The target is methylated-DNA--[protein]-cysteine S-methyltransferase from Actinomycetes.

Target sequence: MRGVTDNARVDVETCASVEIPTPIGPLGVVVTARGVLAVGLGGLTSAEQAARSLNGLVPGSLPGPVERVRGELGEYFEGMRQAFTVPIDWRLSSGYALEVRRMLAETVAYGDTISYSGLARLVRDEDVEGRDGAARAVGRAMATNPVPLLVPCHRVLAADGSLHGFGGGLEMKRRLLALEGAVPATLF

Starting minibinder: MKEVIKEQKEEGAQGTRQRERNVKRADSEEDKERAKENLKQFKKNVKKHLKKLEKMLEEEEAQ

Computed backbone of the complex, before any changes:
């Protein structure tokens, strides 16, 4: 069976984990040389669990990337930073979810919001997908977002402006929006 | 709706005060300029969103 000595299967890659205290609770962050691979609302457990789905990662030390993300998150929560420059390692996203998450990160700036259906229309026109199906698919892409904050799923709201859902809970979503000076259109 | 708008105004004021403190605490000219830019943008964000809420209240009361 193993007549192949393909070095691709020994291509291990260093990842590094850091847990960062924030006003919204601890954030777990896993980085690679490509960027931020995963963010866990509530701490490292969920971030590391997500990272394990990517083969070949070995825990180690990446002091530059770790200090960069720590610094930018600190500045963000202090109101000193409105855009992250640390790159995202997109390998935990694929297919339609990747398209949605990239579009969101690229087009919905700090202090702005978009509806689930609005984001769906930016990704694909209605001729390609049914209206309800597209918005529901965006909702799933937000609910399973491996890189919250950097992929700003907290900025995606229901059409009536209600918060609807967020992986860390609606109060955390509300606090992130308030931090950005973006308030939900309705809190009813 | 008026109670929600009042709460959002207070939350915006708190965020503004935090950013005013950031300007005062800045240790370098670079940090001070960045803090001033962030304060300006935050005030703009809050004003934009409160205007939307106030417009919704006007439309609701006109019904």

Every structure and outcome here is a computed prediction, not a measurement.

How do Gln41→Arg and Phe42→Leu alter the way the binder recognises the target? Predicted recognition worsens. On the binder's second helix, Gln41 rests against target Gln82, and Phe42 covers target Glu180 and Gly181. The variant cannot be placed reliably, and neither replacement can be blamed alone. The starting design remains the running best.

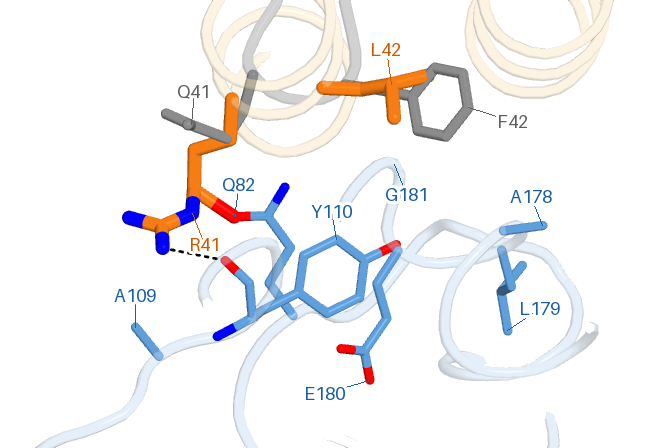
Gln41→Arg and Phe42→Leu near target Gln82, Glu180 and Gly181, with old side chains gray, new ones orange and target residues blue. The close-ups each come from a single predicted structure, whose polar contacts are dashed; some don't hold up in repeat predictions, and the text doesn't count them.

Does the Asn38→Ser variant lose affinity for the target? No, it makes a large predicted gain. On the second helix, Asn38 touches target Met80 and hydrogen-bonds to the Gly79 and Met80 backbone, while its own backbone bonds to Gln82. Serine bonds to the Met80 backbone and to Gln82. It may fit this loop more easily here, though the contacts hardly explain so large a gain. This becomes the running best.

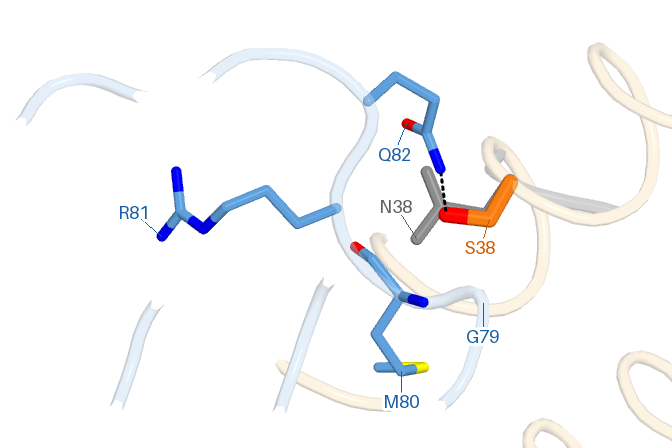
Asn38→Ser beside target Gly79, Met80 and Gln82.

What, is the predicted binding consequence of Asn45→Leu? Decline, and a steep one. Further along the second helix, Asn45 hydrogen-bonds to the backbone of target Glu180 and lies against Gly181. Leucine's side chain cannot make that bond, which may be why no dependable binding mode emerges. Asn45 stays.

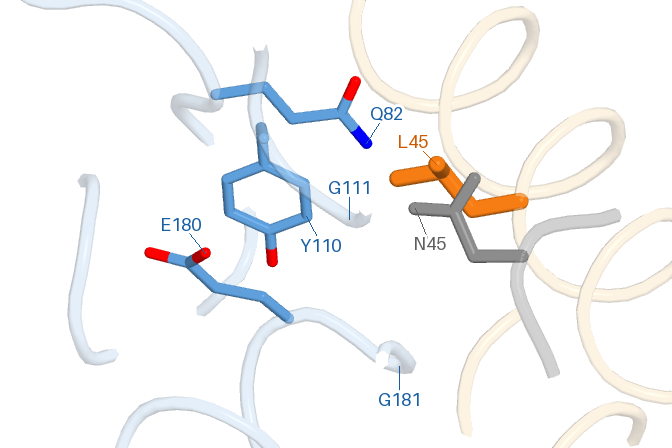
Asn45→Leu beside target Glu180 and Gly181.

How does His49→Lys alter recognition? Modelled recognition worsens greatly. One turn further on, His49 bonds to the backbone of target Gly111 and nestles against Ala182 and Val183. The variant's placement is uncertain, perhaps because a flexible, charged chain substitutes poorly for a compact ring. His49 stays.

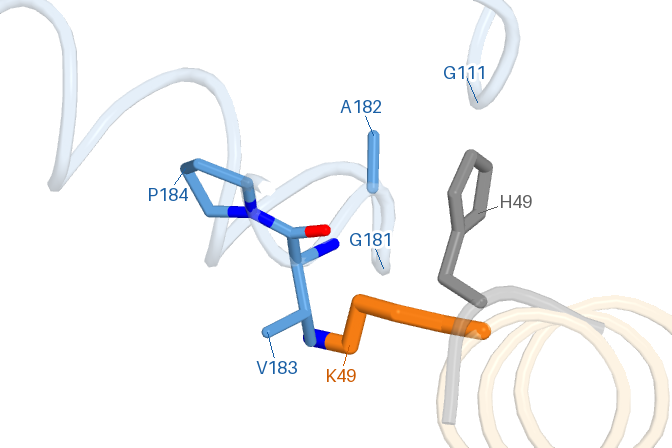
His49→Lys overlaid on the earlier pose, near target Gly111, Ala182 and Val183.

Does the variant with Arg19→Trp and Val46→Ile lose affinity? Yes, much predicted affinity is lost. Arg19, on the first helix, hydrogen-bonds to target Tyr110 and the Leu179 backbone, while Val46, on the second, only grazes target Gly181. No convincing complex emerges. Lost bonds or added bulk could be responsible, and neither replacement is kept.

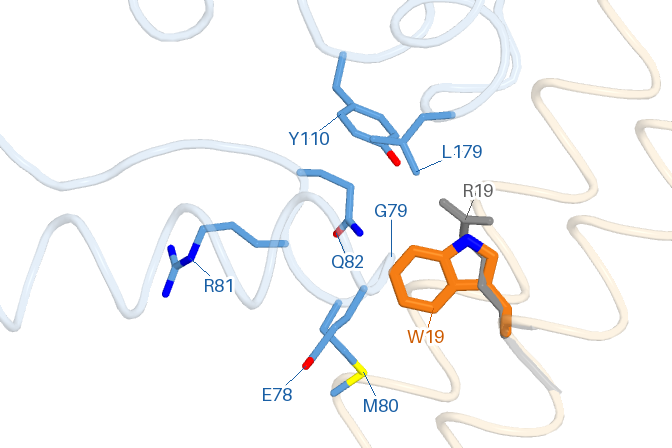
Arg19→Trp overlaid on the earlier pose, near target Tyr110 and Leu179.

Which word describes the expected effect of Ser38→Asn with His49→Tyr? Decline, by a wide margin. Ser38 bonds to target Met80 and Gln82, and His49 to target Gly111, but the variant's contacts cannot be trusted. This round both undoes a helpful replacement and enlarges a ring, so the cause is unresolved. The running best stands.

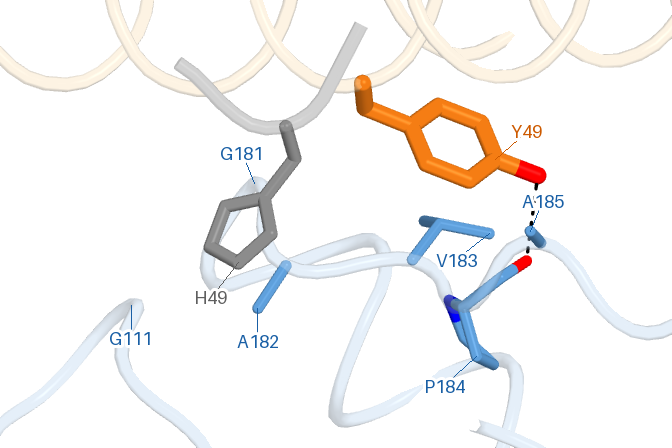
His49→Tyr beside target Gly111, Ala182 and Val183.

How do Arg19→Lys and Leu53→Pro change recognition? It is predicted to worsen sharply. Lysine keeps the charge but lacks arginine's forked tip for bridging target Tyr110 and Leu179. Leu53 leans on target Ala185, and proline may distort the second helix there. Either could explain why the variant has no clear placement, and both are dropped.

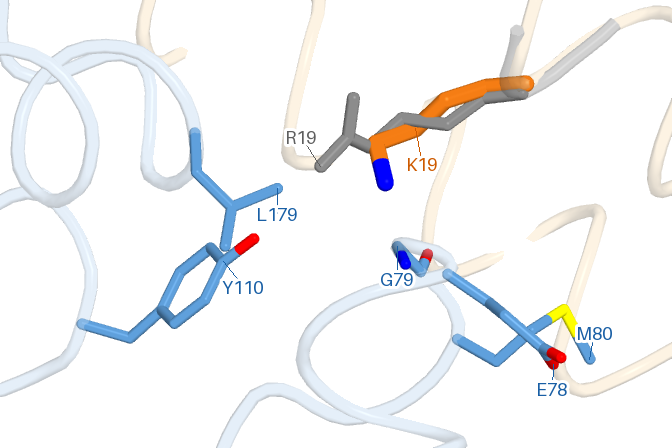
Arg19→Lys overlaid on the earlier pose, near target Tyr110 and Leu179.

Does Arg34→Leu cost affinity? Yes, the computed loss is large. Early in the second helix, Arg34 forms a salt bridge with target Glu75 and bonds to the Met80 backbone, despite the like charge of target Arg81 nearby. Leucine's side chain can do neither, and no reliable complex is found. Arg34 stays.

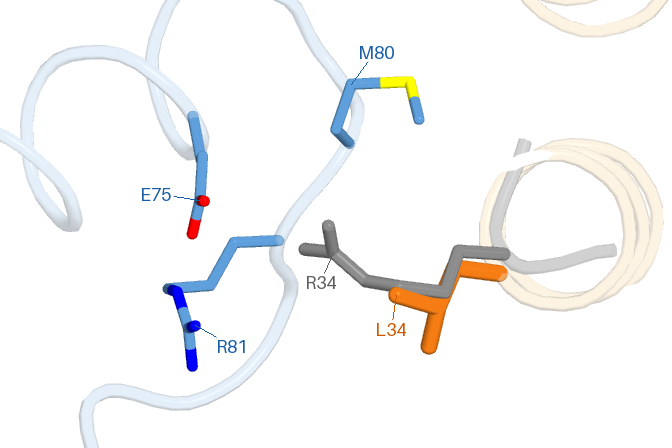
Arg34→Leu beside target Glu75, Met80 and Arg81.

What does Arg34→Tyr mean for predicted binding? Decline, again severe. Tyrosine can hydrogen-bond but has no positive charge for target Glu75, and the variant's placement is uncertain. Together with the leucine result, this suggests that the salt bridge outweighs any repulsion from target Arg81. The running best is unchanged.

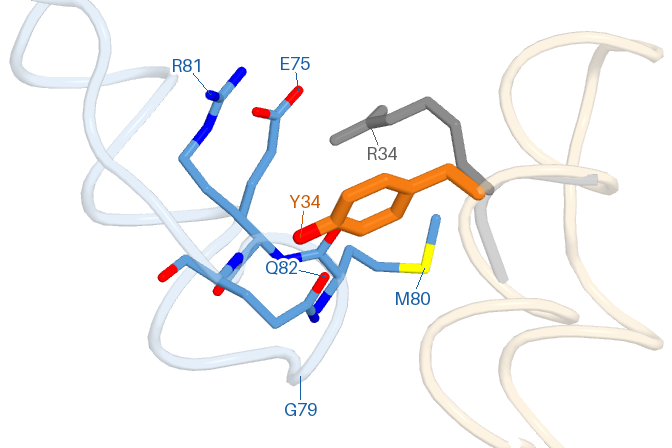
Arg34→Tyr overlaid on the earlier pose, near target Glu75, Met80 and Arg81.

How do Phe42→Tyr and Leu53→Gln alter recognition? Predicted recognition improves. Tyr42 keeps a ring against target Glu180 and Gly181 and adds a hydrogen bond to the Ala178 backbone. Gln53 still touches target Ala185 and now bonds to the backbone of Val183 and Pro184. Binder Gln8 also gains a bond to that proline's backbone. Polar groups seem to suit this exposed main chain, though neither replacement is tested alone. Both enter the running best.

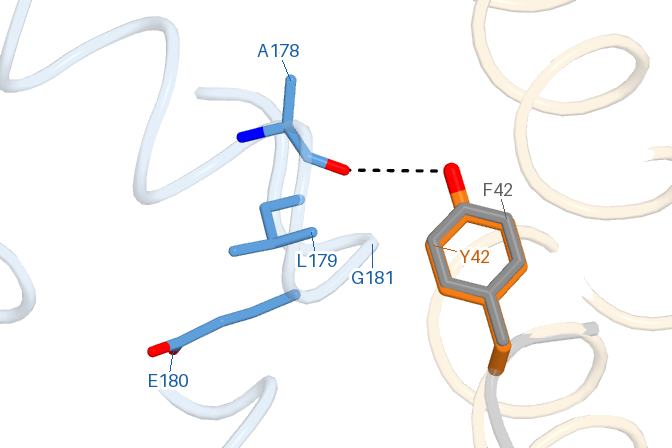
Phe42→Tyr beside target Ala178, Glu180 and Gly181.

Does the variant with Asp31→Arg and Ser38→Asn lose affinity? No, it gains predicted affinity. Near the start of the second helix, Asp31 only brushes target Met80, whereas arginine lies against it and forms a salt bridge with Glu78. Ser38, by now bonded to target Gly79 and Gln82, gives way to an asparagine that touches Gly79 and Met80 and bonds to Gln82 and Tyr110. Binder Arg34 and Tyr42 lose their bonds to the target backbone but gain packing. Since serine was favored earlier, the salt bridge may drive the gain, but this round does not isolate it. Both replacements are carried forward.

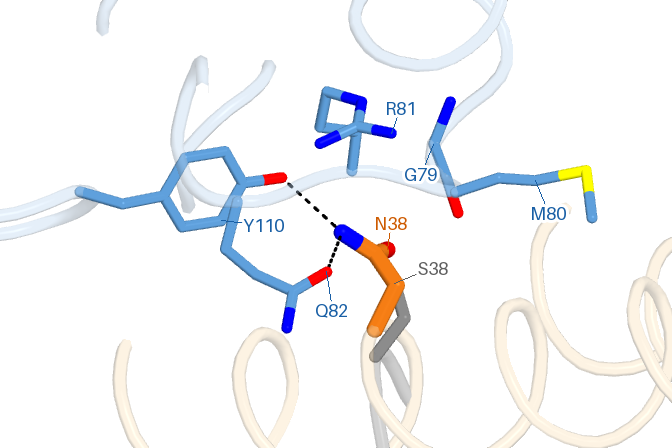
Ser38→Asn among target Gly79, Met80, Gln82 and Tyr110.

What verdict sums up Tyr42→Leu with Asn45→Ala? Decline, and a large one in modelled binding. Tyr42 spans target Leu179 to Gly181, and Asn45 now bonds to the backbone of target Tyr110 and Glu180. With the ring and the amide both gone, no credible binding mode remains. Either loss may matter, and the running best stands.

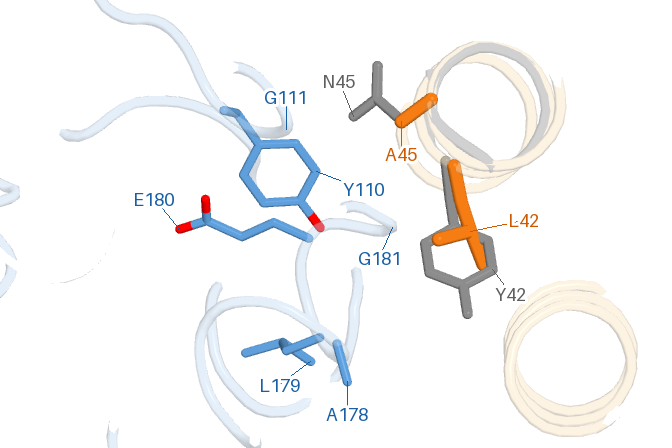
Tyr42→Leu and Asn45→Ala overlaid on the earlier pose, near target Tyr110, Glu180 and Gly181.

How do Arg31→Ile and Gln53→Phe affect recognition? It worsens in the prediction. Ile31 loses the salt bridge to target Glu78 and scarcely reaches Met80. Gln53 at this stage contacts only target Ala185, and phenylalanine adds Leu187. That extra hydrophobic contact apparently fails to offset the losses, so neither replacement is kept.

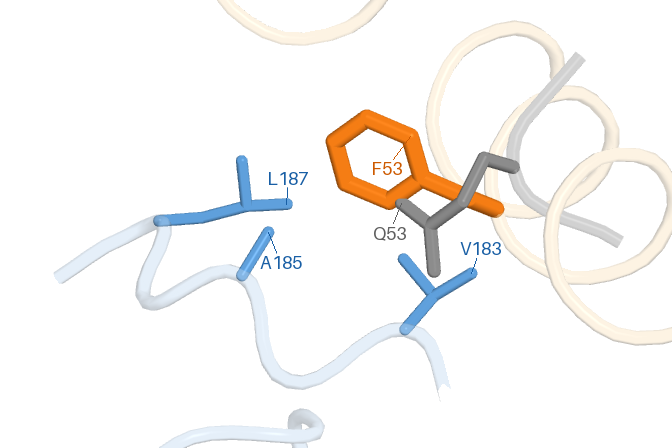
Gln53→Phe beside target Val183, Ala185 and Leu187.

Does the variant with Glu11→Phe and Arg31→Tyr lose affinity? Yes, predicted affinity falls steeply. Glu11, on the first helix, pairs with target Arg174, and binder Arg31 with target Glu78. The new rings merely skim target Val183 and Met80, respectively, and the binder shifts, suggesting that the charge pairs help position it. Both charged residues stay.

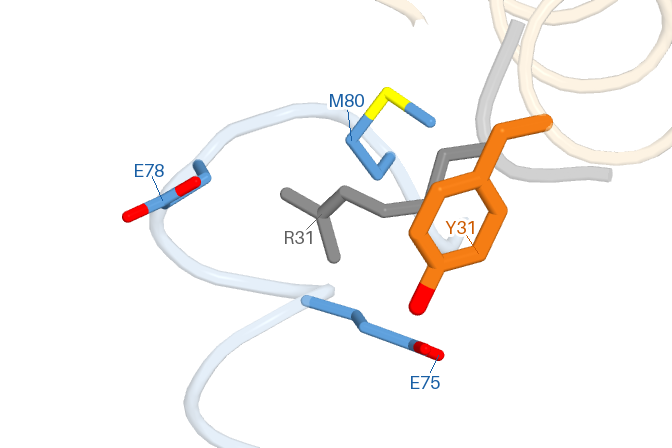
Arg31→Tyr beside target Glu75, Glu78 and Met80.

What is the verdict on Asn22→Tyr with Ala35→Val? Decline, with predicted binding far weaker. Asn22, on the first helix, bonds to the backbone of target Glu78, and both it and binder Ala35 sit against target Met80. Larger side chains may crowd that methionine, but the variant's placement is too uncertain to tell. Neither is kept.

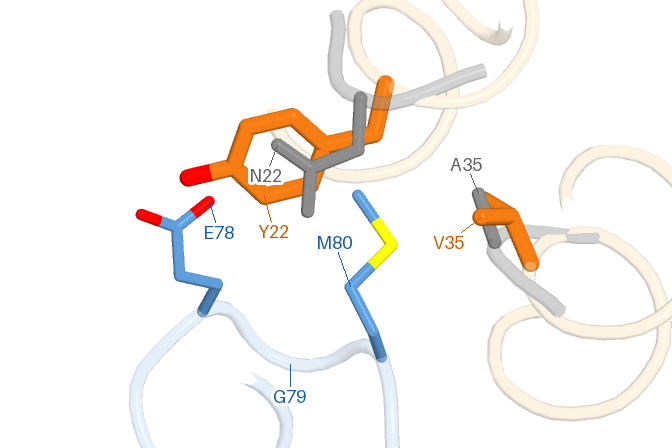
Asn22→Tyr and Ala35→Val around target Glu78, Gly79 and Met80.

The best design overall carries Asp31→Arg, Phe42→Tyr and Leu53→Gln, and is predicted to bind far better than the start: MKEVIKEQKEEGAQGTRQRERNVKRADSEERKERAKENLKQYKKNVKKHLKKQEKMLEEEEAQ

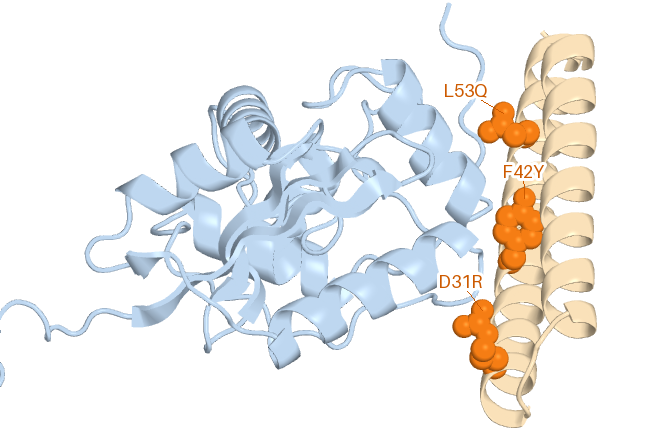
The final complex, with the target pale blue, the binder pale orange and side chains that differ from the start as orange spheres.

The predictions favor a binder that matches the target's charges and hydrogen-bonds to its exposed backbone. Binder Glu11, Arg31, Arg34 and Lys48 pair with target Arg174, Glu78, Glu75 and Asp112, respectively, while binder Gln8, Arg19, Asn22, Asn45 and His49 supply the backbone bonds.

Elsewhere on the binder, they favor a small polar side chain at 38, where serine wins the only direct comparison but asparagine serves alongside Arg31. Paired replacements point more tentatively to a small residue at 35, an aromatic ring at 42 and glutamine at 53. The predictions weigh against trading the charged and hydrogen-bonding residues for hydrophobic or bulky aromatic ones, against lysine at 49, and probably against proline within the second helix.